# Interface mutations in a nanobody against an Alistipes AhpC/TSA family protein

The target was an AhpC/TSA family protein from Alistipes, or possibly one domain of it: MKKVLLIWLLAAGFASAGATAQNIALGERVPELKIQTWLDNRQPEPAPTTYIEFFHSTNPACKTSLERLKEITGKSGTKLRVIVVTKEDPAKIAPLLRPYLSERISVGLNAEKSFTAFGVSYLPFGVLTDAKNRTLWMGNSLQINEKLIEQSTR

The starting binder was a nanobody: QVQLVESGGGLVQAGGSLRLSCAASGFTDPILDIYWYRQAPGKEREWVAAILIIINLIRYADSVKGRFTISRDNAKNTVYLQMNSLKPEDTAVYYCNVLTRSRSGTYDQYWGQGTQVTVSA

The two are predicted to dock like this:
């Protein structure tokens, strides 16, 4: 927790940019996702850490972020899972997101309530959690990388 | 050899009904999604209706909700689009589209040649 607080403090631009995402705080449990429908019935496998990625197809940076997350999970020896959540119509989004499905990446459909509960105000946005769903890191997903994940999970 | 053949298009007066069929044959990979799209002259192709088979979810574009019904007959490998209360704005070429996944994990899309629907005032 101390290193997570330092990352939060050192990322002062985070606090400034993330003021509208204040429904969650470092070290605290995130809101329950309450996903009832998973793309292709592929529910997330248990993992020691989870990255929750908020996605919208109209933002090109969201696609860039997914490519990076796919690469991280594909190259990493870490036990990281990624949960991508979307509020767009499943019929529109399923073909776009299906190529990212893997043992480590799942897609939660109809997740508008999760966007609201997390206070999501910009994209791409993500939250890194431990196995007890406590917030280890949050912010612009283009800034996440293997080193940051490792530092946040010590 | 994979084929998608649409049928059932035609000319109909506003307020009328048509039932489109899409017969699928030759598929060896599992079909994941089934779509109906339409394209009016000079416009981009737009989504109309979908079945996401694995999760058994049916969705419609807002412009057709309540008027169109997508369904399938698994025994005949055929998908239907029942179109009721047709409007001149529904005039378009209607396309059947399916998405499959190979054993190697590759996703493939297949399109029919389309069937013309014309709704006169």
């Amino acid at each position: 927790m101390k290193k997570v607080l330092l990352i939060w403090l050192l990322a002062a631009g985070f606090a400034s940019a993330g003021a509208t995402a204040q429904n969650i705080a470092l070290g605290e449990r995130v809101p329950e996702l309450k996903i009832q429908t998973w793309l292709d019935n592929r529910q997330p496998e248990p993992a020691p850490t989870t990255y929750i990625e908020f996605f919208h197809s109209t933002n090109p940076a969201c696609k860039t972020s997914l490519e990076r997350l796919k690469e991280i999970t594909g190259k990493s020896g870490t036990k990281l899972r990624v949960i991508v959540v979307t509020k767009e119509d499943p019929a529109k989004i399923a073909p776009l997101l299906r190529p990212y499905l893997s043992e480590r990446i799942s897609v939660g459909l109809n997740a508008e309530k999760s966007f609201t509960a997390f206070g999501v105000s910009y994209l791409p946005f993500g939250v890194l959690t431990d196995a007890k769903n406590r917030t280890l890191w949050m912010g612009n997903s283009l800034q996440i990388n293997e080193k940051l994940i490792e530092q946040s999970t010590r | 050899q994979v084929q998608l053949v649409e049928s059932g298009g035609g000319l109909v007066q506003a307020g009328g009904s048509l039932r489109l069929s899409c017969a699928a044959s030759g598929f060896t990979d599992p079909i994941l999604d089934i779509y109906w799209y339409r394209q009016a002259p000079g416009k981009e192709r737009e989504w109309v209706a979908a079945i996401l088979i694995i999760i058994n979810l049916i969705r419609y574009a807002d412009s057709v909700k309540g008027r169109f019904t997508i369904s399938r007959d698994n025994a005949k490998n055929t998908v239907y689009l029942q179109m009721n209360s047709l409007k001149p704005e529904d005039t378009a070429v209607y396309y059947c589209n399916v998405l499959t996944r190979s054993r190697s994990g590759t996703y493939d899309q297949y399109w029919g040649q389309g069937t013309q629907v014309t709704v006169s005032a």

Residues are numbered sequentially along each chain, not by an antibody convention. All structures and effects on binding were computed, and are plausible estimates rather than measurements.

The site comprised a largely nonpolar helical stretch of the target, Pro90 to Pro99, with Asp89 just before it, Arg98 near its end, and a polar loop from Thr37 to Arg42 alongside. Binder Tyr35, Trp47, Leu52 and Leu57 initially lay against the helix, while Arg59 formed a salt bridge with target Asp89. Binder Leu32, Asp33, Leu99 and Tyr107 surrounded target Arg98, and binder Ile54 and Ile55 met the loop. Each round mutated the best design so far, called the baseline.

## The face of the helix

In round 1, predicted binding deteriorated sharply with proline in place of binder Tyr35. The tyrosine had rested on target Pro95, whereas the variant could not be placed reliably. Proline removed the aromatic ring and may also have distorted the backbone.

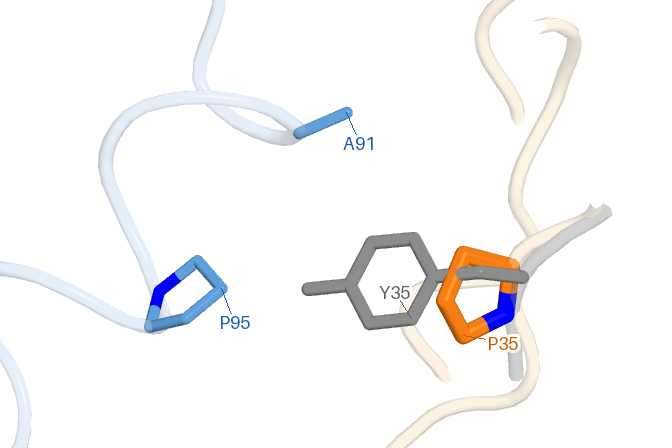
Proline (orange) in place of Tyr35 (gray), overlaid on the baseline pose beside target Ala91 and Pro95 (blue). Throughout, dashed lines are the polar contacts of just the one model drawn; the description keeps to bonds found in a majority of the models.

Round 2 indicated that glycine in place of binder Leu99 would probably improve binding. Leucine's contact with target Arg98 disappeared, as did the packing of binder Arg59 against target Asp89. However, binder Asp33, Ile55 and Tyr107 gained packing against target Arg98, Thr37 and Pro95, respectively. Removing a nonpolar branch beside the arginine may have let these residues settle closer. This design became the baseline.

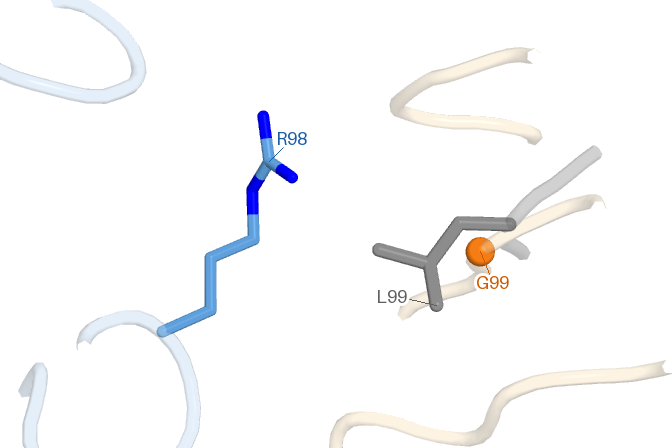
Glycine in place of Leu99, beside target Arg98.

## The polar loop and the surroundings of target Arg98

For round 3, with threonine in place of binder Ile54 and arginine in place of Leu57, the computed verdict was improvement. Thr54 kept the backbone hydrogen bond to target Asn41 and added a hydrogen bond to target Asp40, a natural partner for a hydroxyl. Arg57 gave up leucine's contact with target Pro90 and only grazed target Thr37. Both mutations were carried forward, although this round could not separate their effects.

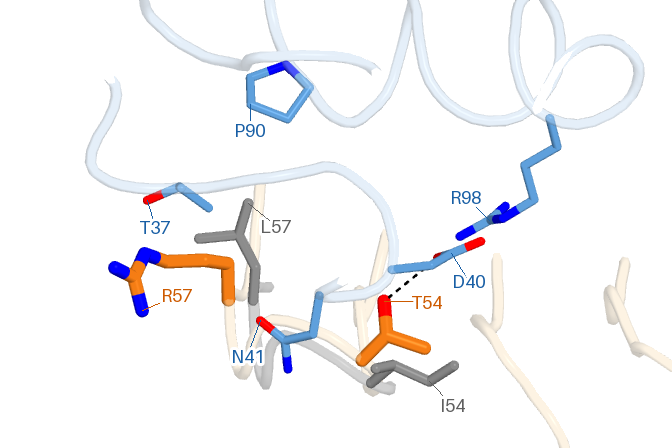
Threonine in place of Ile54 and arginine in place of Leu57, with target Thr37, Asp40, Asn41 and Pro90.

With serine in place of binder Asp33 and phenylalanine in place of Tyr107, modelled binding in round 4 was much weaker than the baseline's. Asp33 had formed a salt bridge with target Arg98, and Tyr107 had covered target Pro95, Arg98 and Pro99. No dependable pose emerged, perhaps because the target arginine lost a partner without adequate compensation.

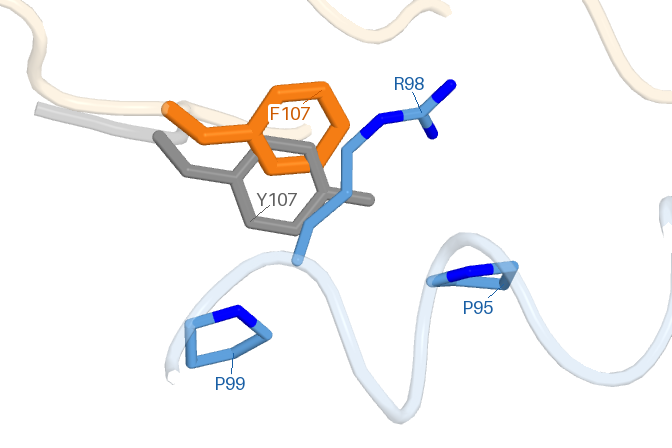
Phenylalanine in place of Tyr107, overlaid on the baseline pose near target Pro95, Arg98 and Pro99.

In round 5, predicted affinity with arginine in place of binder Ile55 and glycine in place of Tyr107 was severely compromised. The isoleucine had touched target Thr37, and glycine offered nothing to replace the ring lying on the helix. Either change could explain why the complex became uncertain.

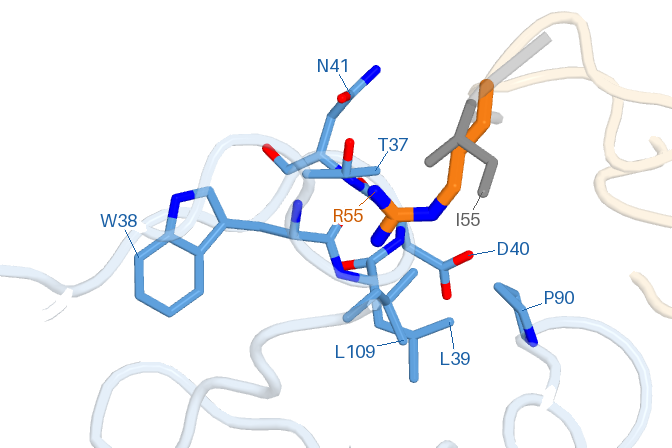
Arginine in place of Ile55, overlaid on the baseline pose near target Thr37 to Asn41.

Computed binding deteriorated greatly in round 6, with arginine in place of binder Thr54 and valine in place of Ile55. The variant had no convincing orientation. Arginine was possibly too long for threonine's niche at target Asp40, despite its complementary charge, while valine shortened the side chain that had met target Thr37.

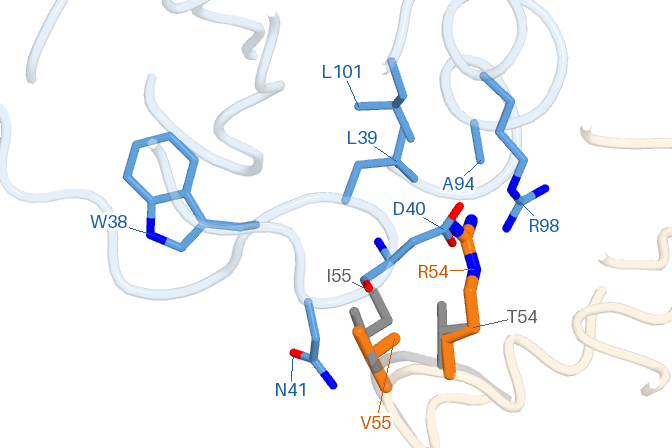
Arginine in place of Thr54 and valine in place of Ile55, overlaid on the baseline pose near target Asp40, Asn41 and Arg98.

Round 7 suggested that aspartate in place of binder Arg101 and tryptophan in place of Gln109 would badly compromise predicted binding. Arg101 had paired with target Asp40, although close to target Arg42 and Arg98, and Gln109 had merely brushed target Pro95. Repulsion from Asp40 or tryptophan's bulk may have prevented a settled pose.

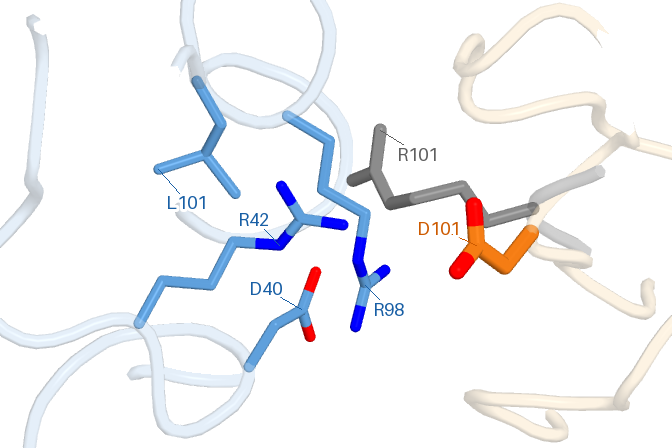
Aspartate in place of Arg101, overlaid on the baseline pose near target Asp40, Arg42 and Arg98.

Round 8 put aspartate in place of binder Thr54, leucine in place of Arg57 and valine in place of Tyr107, and the predicted result was impairment. Asp54 gained a salt bridge to target Arg98 but brought its negative charge close to target Asp40. Leu57 regained target Pro90, while Val107 touched Arg98 but reached neither target Pro95 nor Pro99. Repulsion and reduced coverage of the helix plausibly outweighed the gains.

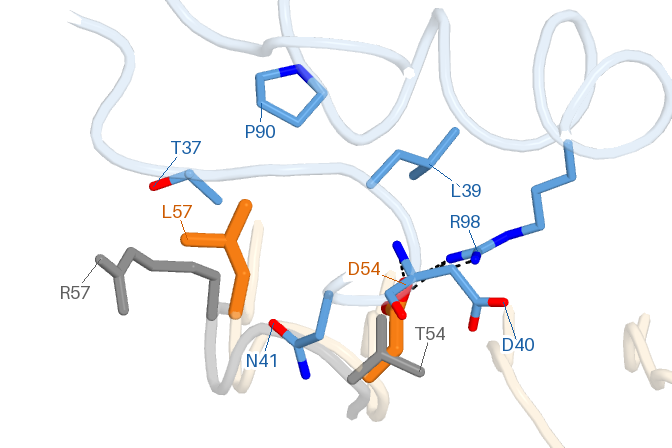
Aspartate in place of Thr54 and leucine in place of Arg57, with target Asp40, Pro90 and Arg98.

## The periphery and centre of the interface

With glutamate in place of binder Asp108, expected binding in round 9 was about the same as the baseline's. Neither acid contacted the target consistently, although binder Arg101 gained packing against target Arg42. The mutation was not retained.

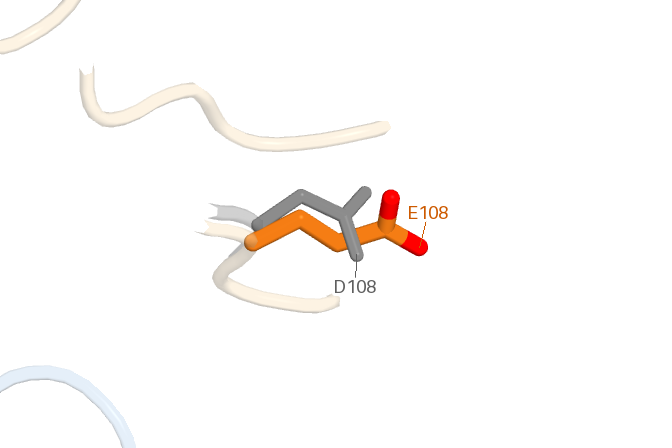
Glutamate in place of Asp108, with no target residue near enough to be drawn.

In round 10, modelled affinity with phenylalanine in place of binder Leu52 was greatly reduced. Leucine had fitted against target Pro90 and Ala91. The variant lacked a credible pose, suggesting that this spot depended on side-chain shape as well as hydrophobicity.

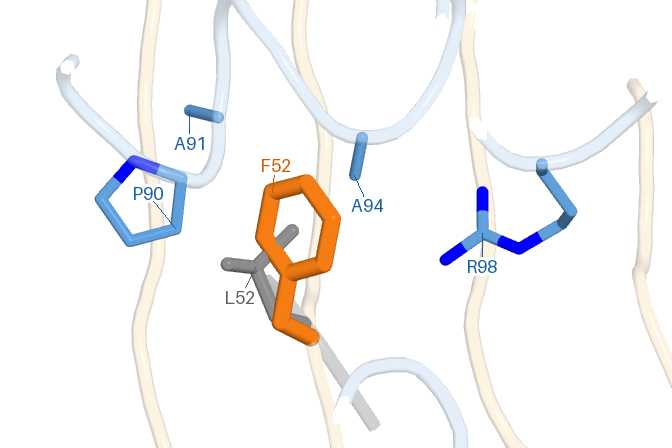
Phenylalanine in place of Leu52, with target Pro90, Ala91 and Ala94.

Predicted binding fell steeply in round 11, with glutamate in place of binder Asp33, phenylalanine in place of Ile55 and glycine in place of Arg101. These mutations lengthened the partner of target Arg98, enlarged the residue at target Thr37 and removed the salt-bridge partner of target Asp40. No reliable complex resulted, and the loss could not be assigned to any one of them.

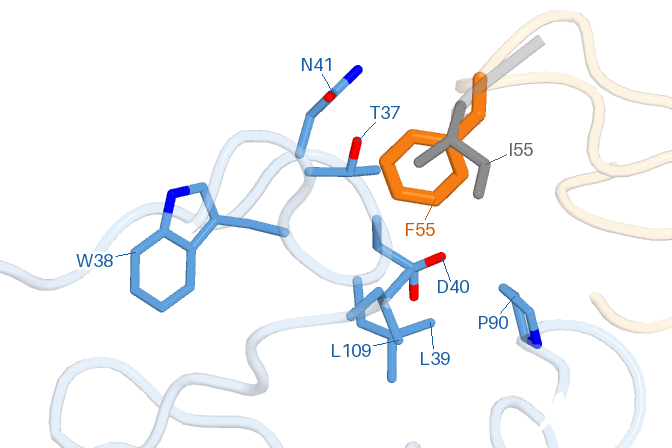
Phenylalanine in place of Ile55, overlaid on the baseline pose near target Thr37 to Asn41.

In round 12, serine in place of binder Asp33, glutamine in place of Gly99 and phenylalanine in place of Tyr107 were predicted to improve binding. Ser33 and Gln99 both hydrogen-bonded to target Arg98, replacing the salt bridge, and binder Arg101 gained a hydrogen bond to that residue's backbone. Gln99 also lay against target Pro95, and Phe107 preserved the aromatic cover of the helix. Binder Tyr35 lost its contact with Pro95, and Thr54 its backbone bond to target Asn41.

This variant differed from that of round 4 only by Gln99, so glutamine made the difference in this background. Its amide presumably gave Arg98 a polar partner that neither glycine nor leucine could supply. All three mutations entered the baseline.

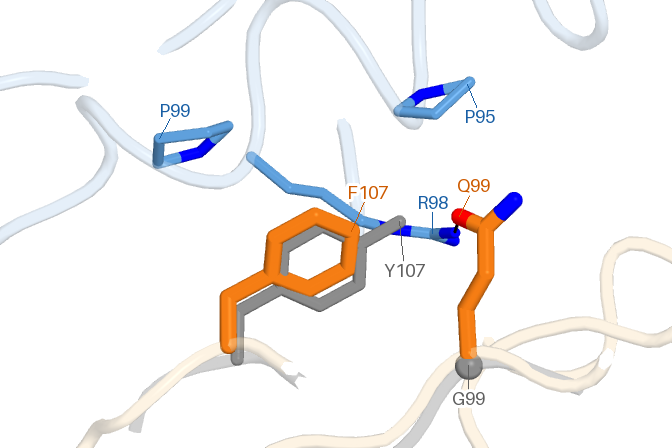
Phenylalanine in place of Tyr107 and glutamine in place of Gly99, with target Pro95, Arg98 and Pro99.

## Target Asp89 and the adjoining helix

For round 13, with leucine in place of binder Tyr35, tyrosine in place of Arg59 and leucine in place of Gln99, the computed verdict was severe impairment. The original residues had bonded to the target at the Ala91 backbone, Asp89 and Arg98, respectively. Losing any of these polar links might explain the uncertain placement.

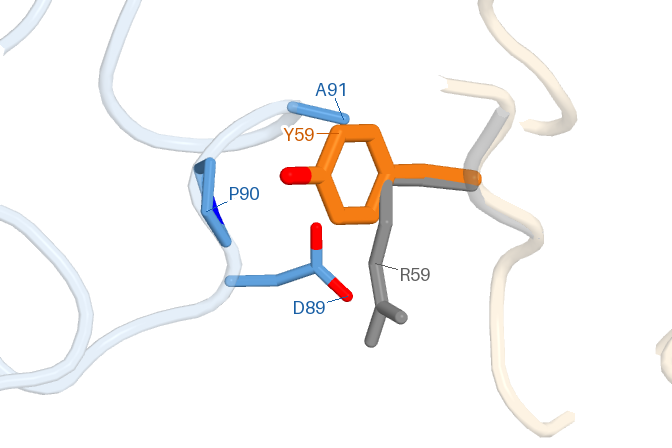
Tyrosine in place of Arg59, overlaid on the baseline pose near target Asp89, Pro90 and Ala91.

With asparagine in place of binder Ser33 and threonine in place of Arg59, predicted binding in round 14 was far weaker than the baseline's. No trustworthy pose was found. Threonine could not reproduce the salt bridge to target Asp89, and asparagine may have disturbed the hydrogen bonding around target Arg98.

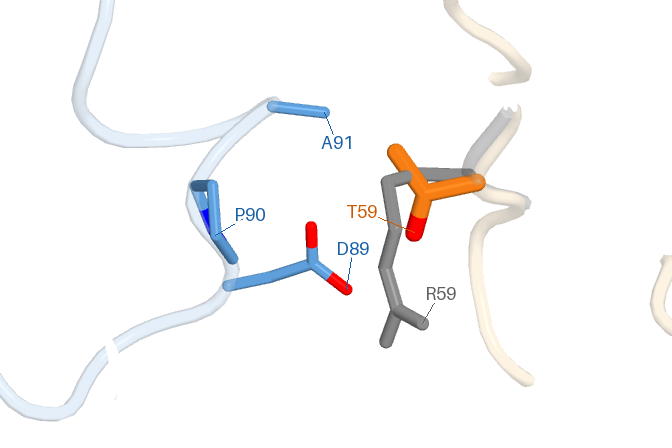
Threonine in place of Arg59, overlaid on the baseline pose near target Asp89, Pro90 and Ala91.

In round 15, expected affinity with tryptophan in place of binder Tyr35 and valine in place of Gln99 was heavily compromised. Tryptophan lacked tyrosine's hydroxyl for bonding to the target Ala91 backbone, and valine lacked glutamine's amide for target Arg98. Either loss could have left the complex poorly defined.

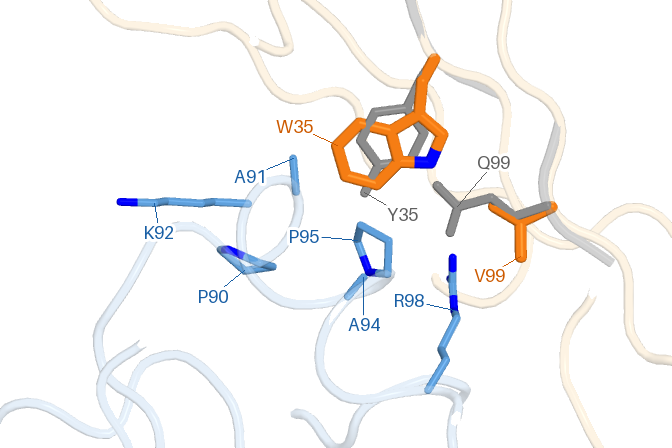
Tryptophan in place of Tyr35 and valine in place of Gln99, overlaid on the baseline pose near target Ala91, Pro95 and Arg98.

Modelled binding deteriorated drastically in round 16, with leucine in place of binder Arg59. Arginine had paired with target Asp89 and rested on target Ala91. This mutation alone left no reliable pose, suggesting that the salt bridge was an anchor, consistent with rounds 13 and 14.

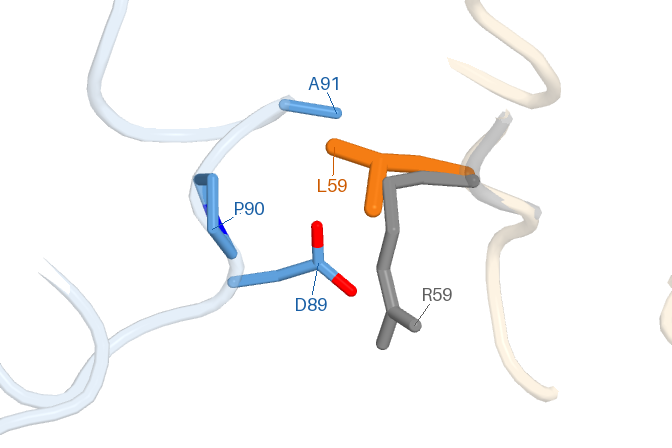
Leucine in place of Arg59, overlaid on the baseline pose near target Asp89, Pro90 and Ala91.

In round 17, tyrosine in place of binder Leu32, isoleucine in place of Leu52 and lysine in place of Phe107 were predicted to weaken binding greatly. Leu32 had touched target Asp40 and Arg98, and the other two had lain on the helix. The variant's placement was unresolved, but altered shapes or a positive charge beside Arg98 could have been responsible.

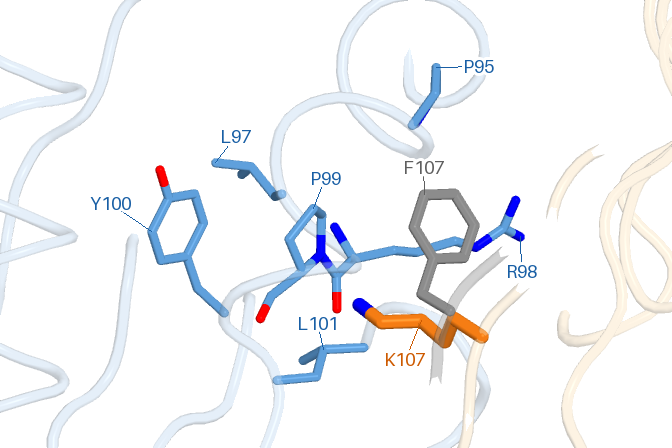
Lysine in place of Phe107, overlaid on the baseline pose near target Pro95, Arg98 and Pro99.

For round 18, with leucine in place of binder Arg57, the prediction was essentially no change, and the baseline stood. Leucine exchanged a marginal contact with target Thr37 for packing against target Pro90. This tolerance suggested that Thr54 had supplied the gain in round 3, although the background had since changed.

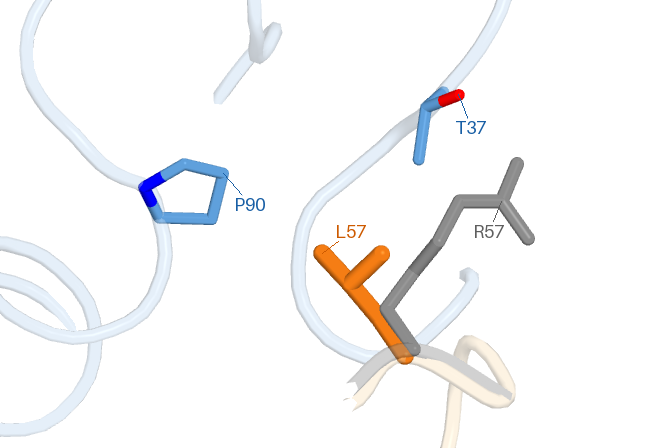
Leucine in place of Arg57, with target Thr37 and Pro90.

## The interface as a whole

The best design came from round 12 and was predicted to bind far better than the starting nanobody. Its new residues were Ser33, Thr54, Arg57, Gln99 and Phe107.

Its sequence was: QVQLVESGGGLVQAGGSLRLSCAASGFTDPILSIYWYRQAPGKEREWVAAILITINRIRYADSVKGRFTISRDNAKNTVYLQMNSLKPEDTAVYYCNVQTRSRSGTFDQYWGQGTQVTVSA

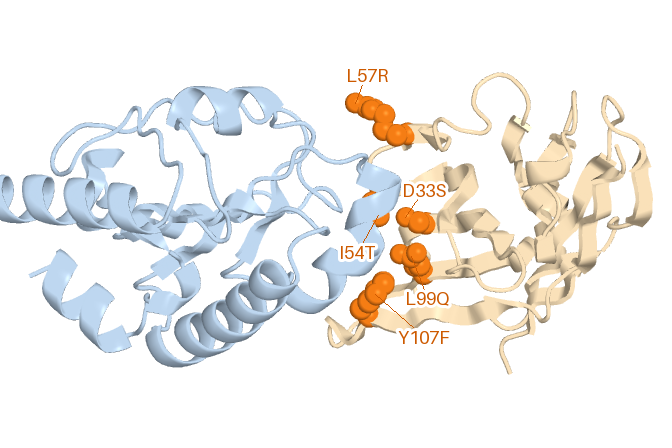
The final complex, with the target pale blue, the binder pale orange and side chains that differ from the start as orange spheres.

The predictions favored a binder that covered the helix with well-fitted nonpolar side chains and gave the surrounding charges polar partners. Near the start of the helix, this meant binder Arg59 paired with target Asp89, binder Tyr35 bonded to the target Ala91 backbone, and binder Leu52 and the untested Trp47 supplying packing. Around target Arg98, it meant binder Gln99 together with Ser33, supported by Leu32 and an aromatic ring at position 107. At the loop, the small, neutral binder Thr54 and positive Arg101 met target Asp40, while binder Ile55 touched target Thr37. Binder position 57 accepted leucine or arginine, and position 108 either acid.

The predictions most directly disfavored proline at binder position 35, phenylalanine at 52, loss of arginine at 59 and leucine at 99. Less certainly, because the mutations came in combinations, they argued against a charge at 54, replacement of Ile55 or Arg101, and loss of the ring at 107.